Substitutions in a minibinder against a Herbaspirillum mobilization protein

The target is a mobilization protein from Herbaspirillum, or possibly one domain of it. Its site is mostly helical, with aliphatic and aromatic side chains lying among charged ones and beside a loop.

Target sequence: MLSLSKKTADQKMIIQLTVKQELSSAEKTLLDSLWTADKLKFKAREAERRTSEIFRTVQDASRKRHNHAKICIGIAALQIAAENASVTMALLQKLKGIENVDEEAVVEVLRTYQARFPEKKESESTASGGQAS

The starting minibinder, 74 residues long: SRLKELIEDLKEVAESDDADAIFFGRQVARAALARVRAQIANGGASEELEELEEQLEELLAKIDEKAEEKLEEQ

Backbone model:
């Protein structure tokens, strides 16, 4: 099988010294130094990978917070529009200006919202009325 | 001892997703196992050496499994 790992001269020396039964004092010092350097490089790569994963997670959380804020603004606008047809028409007009609107999904969201707040219910329901299926 | 310290370092390597570390760690583990087996064969068998051999064999089996996974990703 072809080796897919690439050997540096330092890594080859680590292997050669590791297999030896007896090492001179100089060889022991060399092996300790080479192994320590290799460990530091490994730990640095791991730290960089962990940092990259953390950055991605933070970016995902920020995106989720912004999306949730957009949803909250949308719900508030729908509540205002429930008693004001001109606001409703303004929302629909703005939707025409947005690219890649999934109109079927918009209808489903509107239907879900209306089912949660049917007819002149109290100004706000509990979270049990807020879930769409 | 140095072999015990090496085994602990290699356990950390075995948990890594770094393919280069896995492939190199496999070769280091193989070298260490070969050394231990040679010591046992030369009549230096002891409870300590047999324990080290067993630990290295288990560790190498784990590293081999991860190395096979990395090869399939390529």
């Amino acid at each position: 099988m072809l080796s897919l790992s690439k050997k540096t001269a330092d890594q080859k020396m680590i292997i050669q010294l590791t297999v030896k039964q007896e090492l001179s004092s100089a060889e022991k010092t060399l092996l300790d130094s080479l192994w320590t350097a290799d460990k530091l490089k490994f730990k640095a790569r791991e730290a960089e990978r962990r940092t990259s994963e953390i950055f991605r997670t933070v970016q995902d959380a920020s995106r989720k917070r912004h999306n949730h804020a957009k949803i909250c603004i949308g719900i508030a606008a729908l509540q205002i529009a429930a008693e004001n047809a001109s606001v409703t028409m303004a929302l629909l007009q703005k939707l025409k200006g947005i690219e890649n609107v999934d109109e079927e999904a918009v209808v489903e969201v509107l239907r879900t919202y209306q089912a949660r707040f049917p007819e002149k219910k109290e100004s706000e329901s509990t979270a049990s009325g807020g879930q769409a299926s | 001892s140095r072999l015990k310290e090496l085994i602990e370092d290699l356990k950390e390597v075995a948990e890594s997703d770094d393919a280069d570390a896995i492939f190199f760690g496999r070769q280091v583990a193989r070298a260490a196992l070969a050394r231990v087996r040679a010591q046992i064969a030369n009549g230096g068998a002891s409870e300590e050496l047999e324990e080290l051999e067993e630990q290295l064999e288990e560790l190498l089996a784990k590293i081999d499994e991860k190395a096979e996974e990395k090869l399939e990703e390529q």

The binder meets the site with its first two helices and the loop between them. Helix 1 runs past target L31, W35, K39 and F42, while helix 2 lies along target I15, T18 and V19. Below, target residues are always marked as such, and all others belong to the binder. Each design is compared with the parent sequence, the best one up to that point. Nothing here is measured, and both the structures and the effects on binding are a model's predictions.

The first design, D9L/F23W, is predicted to impair binding severely. In the parent sequence, D9 on helix 1 hydrogen-bonds to target W35, forms a salt bridge with target K39 and rests against both. F23 on helix 2 has no lasting contact. Leucine can make neither polar interaction, which may explain the loss, but the model cannot place this variant reliably and the tryptophan could share the blame.

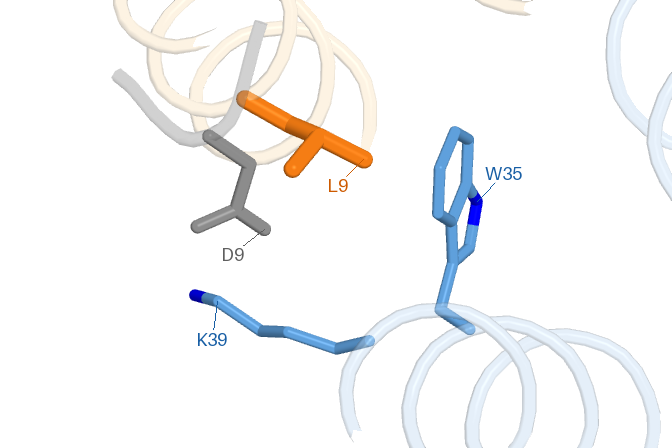
D9L beside target W35 and K39, with the old side chain in gray, the new one in orange and target residues in blue. Throughout, dashed lines are the polar contacts of just the one model drawn; the text goes by what most predictions agree on, which may be fewer bonds.

E5R/K11R, on helix 1, brings a predicted gain. Neither original residue touches the target steadily, and R11 does not either. R5 sits near the like charge of target K39, ordinarily a drawback, while on helix 2, R35 picks up contact with target Q21. These contacts do not readily explain the gain. Both substitutions enter the parent sequence.

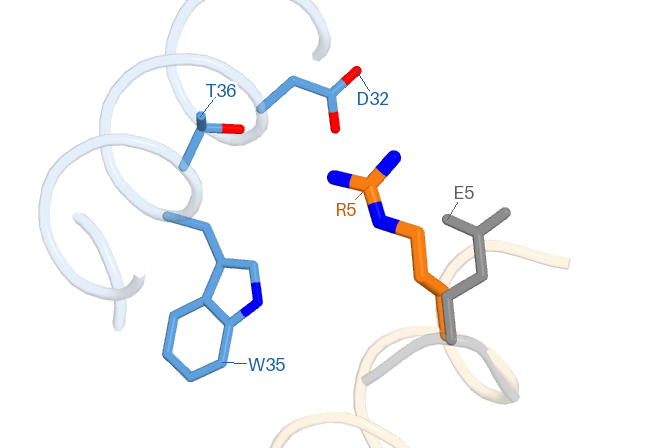
E5R with target D32, W35 and T36.

With L6I/F24M, the binder is far less likely to bind, by the model. L6 rests on target W35, whereas isoleucine, which branches closer to the backbone, only grazes target T18 and W35. On helix 2, methionine keeps the contacts of F24 with target Q11, I14 and I15 but misses target D38. V13 also loses target F42, and R35 its packing against target Q21. A looser fit seems responsible, though either substitution could cause it.

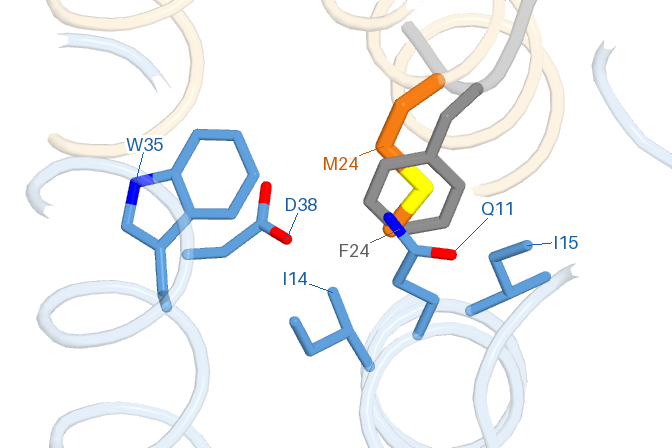
F24M among target Q11, I14, I15, W35 and D38.

A31I/A38V/Q39R is computed to be highly unfavorable. All three substitutions enlarge side chains on helix 2, where A31 sits against target T18, A38 brushes target Q21 and Q39 lies against that same glutamine. The variant has no dependable modelled position. Crowding is a plausible cause, since an alanine that already touches the target may have little room to grow.

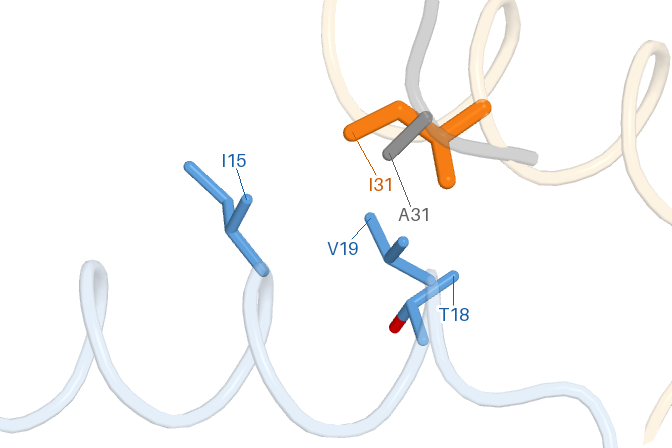
A31I facing target I15, T18 and V19.

A38G alone leaves predicted binding essentially unchanged. Glycine, like alanine, only skims target Q21, although R35 stops packing against that residue. The methyl group at position 38 appears to add little, and the parent sequence stays as it is.

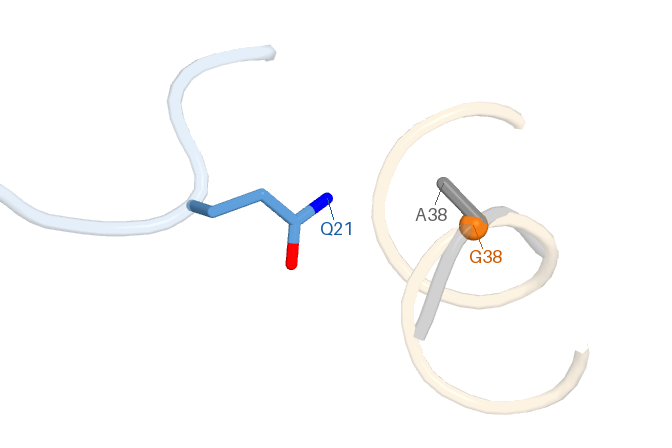
A38G next to target Q21.

R2I, at the start of helix 1, is predicted to strengthen binding. The arginine's salt bridge with target D32 gives way to nonpolar contact between isoleucine and target L31. In addition, R5 now leans on target W35 and hydrogen-bonds to target T36, and D18 pairs with target R49. An exposed salt bridge competes with water, so covering a leucine may be worth more and may help seat the helix. I2 is carried forward.

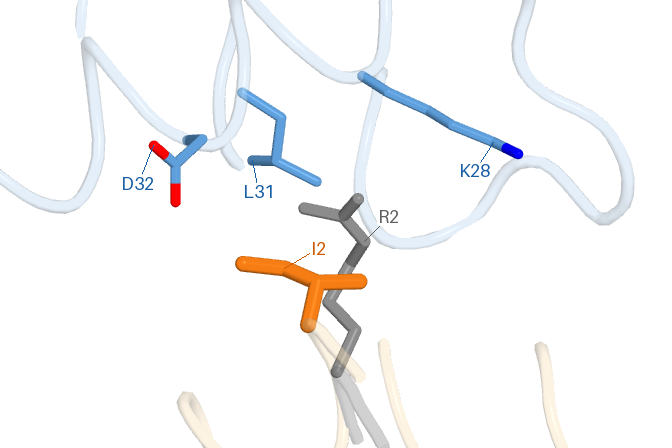
R2I near target K28, L31 and D32.

For I22V/E47A/I63L, the model finds no appreciable change. Position 22 on helix 2 and positions 47 and 63 on helix 3 make no persistent target contact before or after. The salt bridge from D18 to target R49 disappears, which suggests that it matters little. These substitutions are not kept.

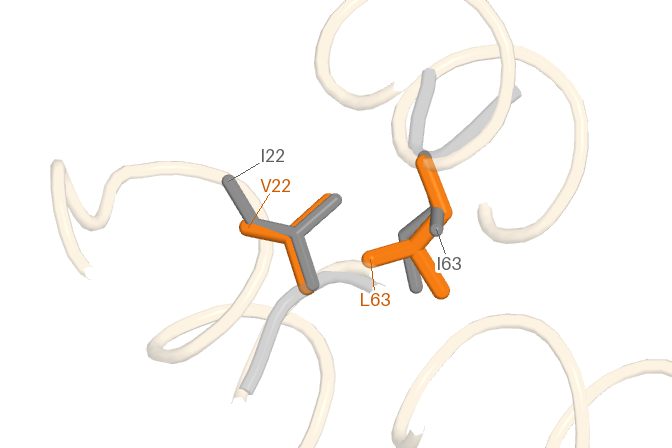
I22V and I63L, with no target residue close enough to be drawn.

S16V produces a large predicted loss. S16, in the loop between helices 1 and 2, touches target F42. Valine keeps that contact and adds target E46, while R5 loses its contact with target W35. The contacts alone do not account for so large an effect. A branched, nonpolar side chain may suit the loop's shape or the nearby glutamate poorly.

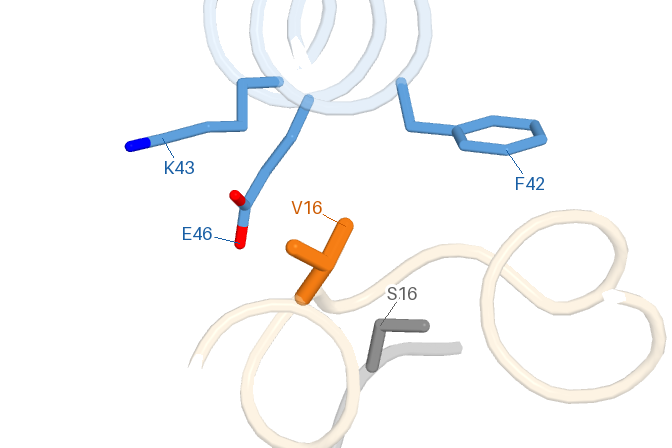
S16V with target F42, K43 and E46.

Q27E, on helix 2, is computed to be about neutral. Glutamate preserves the glutamine's contact with target I15 and reaches target K7 to form a salt bridge, while the pairing of D18 with target R49 is lost. The new bridge may only just repay the cost of drawing its charges out of water. The parent sequence is unchanged.

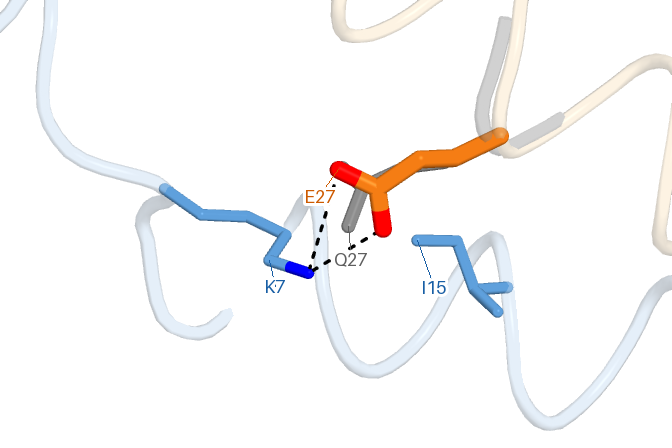
Q27E alongside target K7 and I15.

R30K makes no real difference to predicted binding. It conserves the positive charge at a helix 2 position where neither side chain engages the target consistently, so R30 stays.

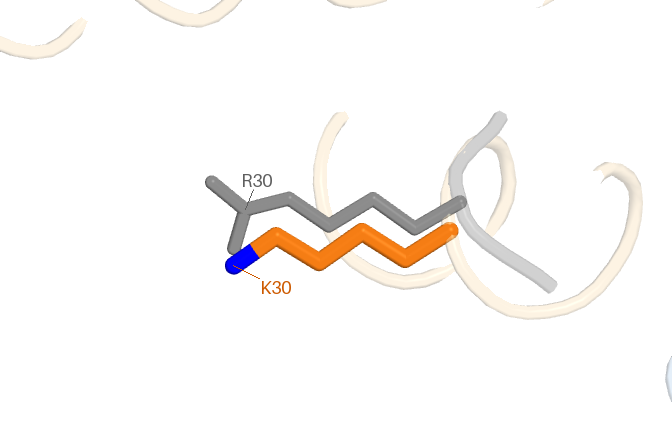
R30K, with no target residue near enough to appear.

The design D9W/A34I/R35Y is much less likely to bind, by the model. It removes the carboxylate that links D9 to target W35 and K39, and enlarges A34, which lightly touches target V19. It also replaces R35, which lies along target V19 and K20 and hydrogen-bonds to the latter's backbone. No reliable arrangement of the complex emerges. Disturbing polar anchors on both helices is a likely cause, but the effects cannot be separated.

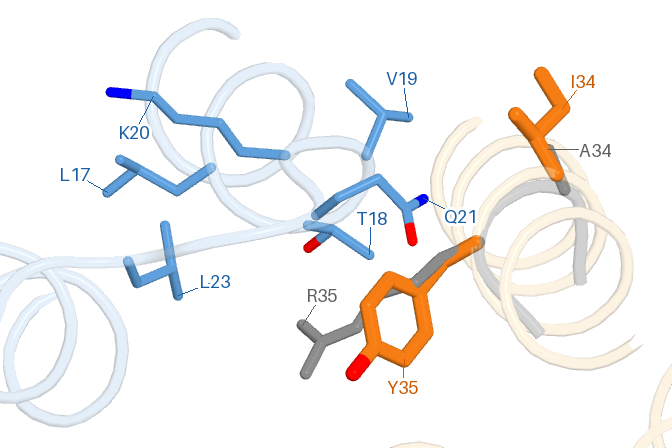
R35Y and A34I by target T18, V19, K20 and Q21.

L10S/A32E/Q39F is predicted to weaken binding greatly. In the parent sequence, L10 presses on target W35, A32 just reaches target T18 and Q39 meets target Q21. The variant's placement is uncertain, so only general chemistry offers reasons: serine removes nonpolar surface, glutamate puts charge in what may be a tight space, and phenylalanine sets a ring against a polar loop.

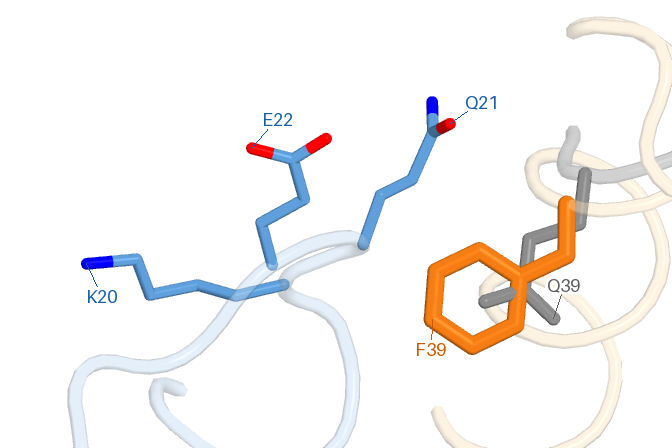
Q39F, with the variant laid onto the parent's pose, near target K20, Q21 and E22.

L6Y/F24T/A32N gives a steep predicted loss. It alters L6 against target W35, A32 at the edge of target T18, and F24, whose ring spans target Q11, I14, I15 and D38. The model finds no convincing way to seat this binder. Threonine is probably too short to cover that patch, although the larger residues at positions 6 and 32 may also interfere.

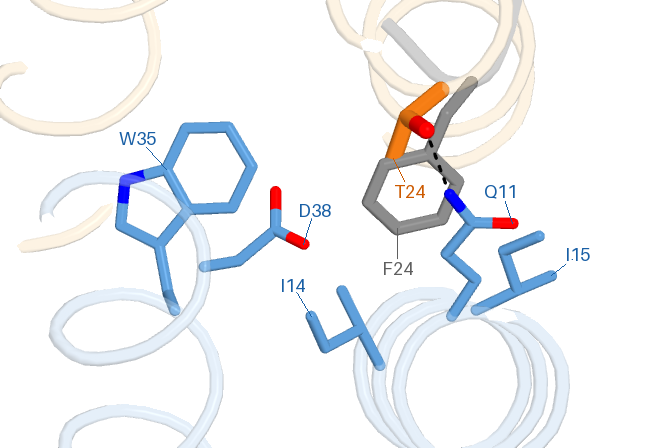
F24T among target Q11, I14, I15, W35 and D38.

V28A is computed to be strongly unfavorable. From helix 2, V28 touches both target I15 and W35, joining the aliphatic and aromatic parts of the site. With alanine, the complex can no longer be modelled with confidence. Because this substitution stands alone, the loss belongs to position 28, where trimming the valine presumably leaves a gap in the middle of the interface.

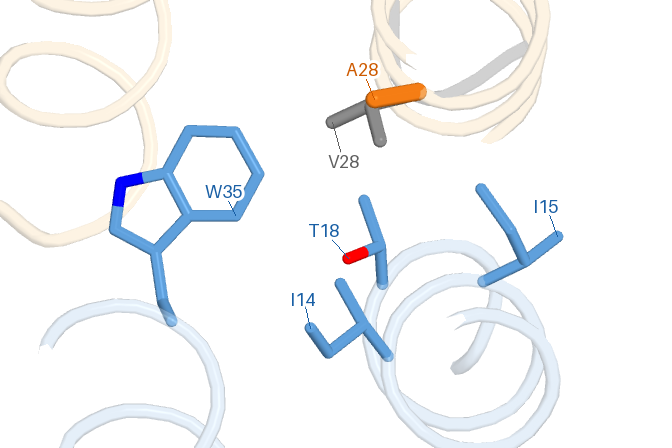
V28A with target I14, I15, T18 and W35.

L6M/Q27E/A38G is predicted to improve binding. The flexible, unbranched M6 keeps the leucine's contact with target W35 and extends to target T18. E27 exchanges contact with target I15 for a salt bridge to target K7, and G38 touches target Q21 more lightly than alanine does. Elsewhere, I2 gains target D32, F24 gains target K7 and the backbone of Q39 hydrogen-bonds to target Q21, while R5 leaves target W35. Since Q27E and A38G are each neutral in earlier designs, methionine is a plausible source of the gain, but it is not tested alone. All three join the parent sequence.

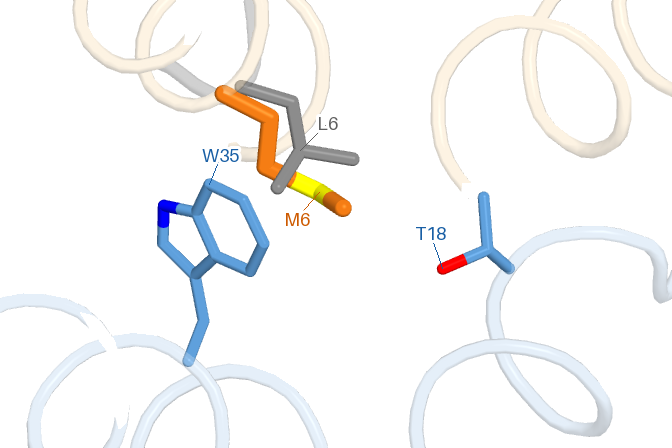
L6M beside target T18 and W35.

F23H/A32R, on helix 2, comes out as a predicted loss. Histidine gives up the faint contact of F23 with target S5, and arginine lies more fully against target T18 than A32 does. I2 gains target W35 and R35 a hydrogen bond to the backbone of target Q21, but packing is lost between M6 and target T18, E12 and target K43, and A31 and target V19. The arginine may win its place at the methionine's expense, though the histidine cannot be ruled out.

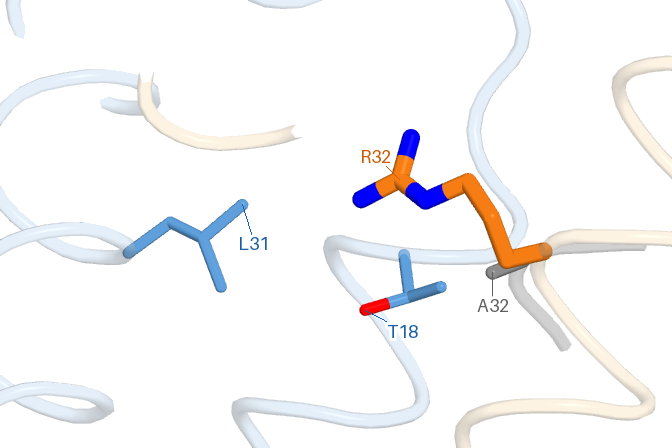
A32R near target T18 and L31.

The reversion E27Q has little effect on predicted binding. Glutamine replaces the salt bridge to target K7 with a hydrogen bond and regains target I15, while F24 loses target K7. This agrees with the neutral result of the opposite exchange and suggests that the charge is dispensable. E27 remains in the parent sequence.

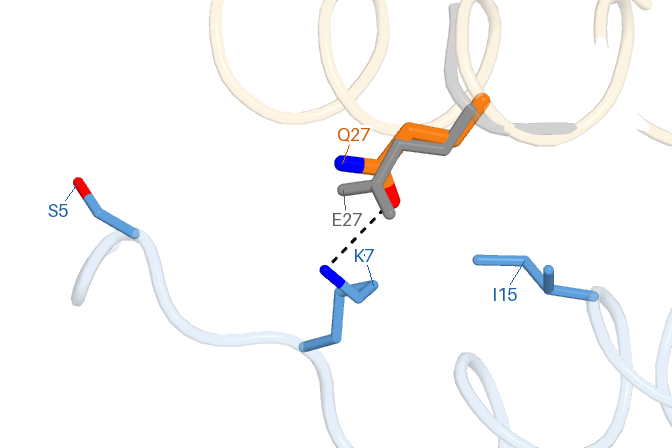
E27Q with target S5, K7 and I15.

D9F is predicted to impair binding. Phenylalanine settles against target W35 and F42 but forfeits the aspartate's hydrogen bond to target W35 and salt bridge with target K39. I2, R5 and F24 gain contact with target W35, whereas L10 loses it, and I2 and E12 no longer pack against target D32 and K43, respectively. Even among aromatic neighbors, well-matched polar interactions appear to be worth more here than another ring. D9 is retained.

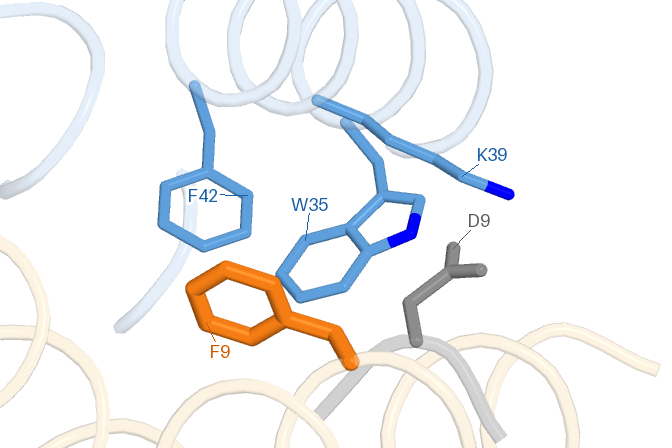
D9F beside target W35, K39 and F42.

The best design overall carries R2I/E5R/L6M/K11R/Q27E/A38G. By the model, it is far more likely to bind than the starting design, and its interface is predicted with confidence.

Final sequence: SILKRMIEDLREVAESDDADAIFFGREVARAALARVRGQIANGGASEELEELEEQLEELLAKIDEKAEEKLEEQ

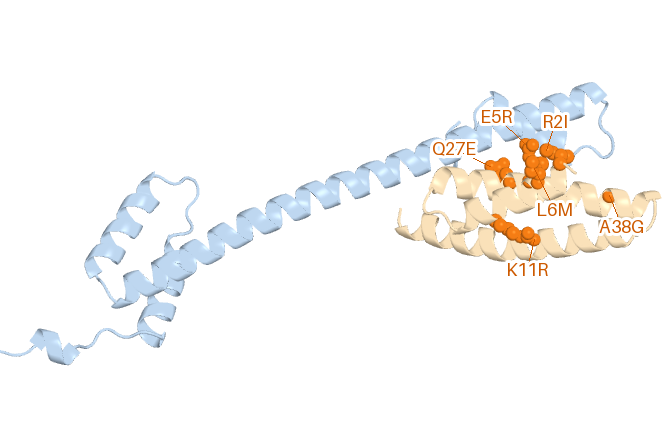
The whole final complex, with the target in pale blue, the binder in pale orange and the side chains that differ from the start as orange spheres.

The predictions favor a binder that fits nonpolar side chains closely around target I15, T18 and W35. Valine at position 28 has the clearest support. Phenylalanine at 24, leucine at 10, a small alanine at 31 and a flexible methionine at 6 complete this surface, although their evidence comes from combined substitutions. At position 2, isoleucine against target L31 is preferred to arginine.

Around that center, the model favors aspartate at position 9, where it serves both target W35 and K39, and serine over valine at 16, beside target F42. The best design also holds the loop at target K20 and Q21 through R35 and Q39, and pairs R5, E12 and D18 with target D32, K43 and R45, respectively, though none of these binder residues is tested alone. Position 27 accepts glutamine or glutamate, and position 38 alanine or glycine.

The predictions argue against shrinking V28, replacing D9 with a hydrophobic residue or putting valine at 16. Less certainly, they also discourage giving up the ring of F24 or adding bulk at 31 and 32, where helix 2 passes close to target T18.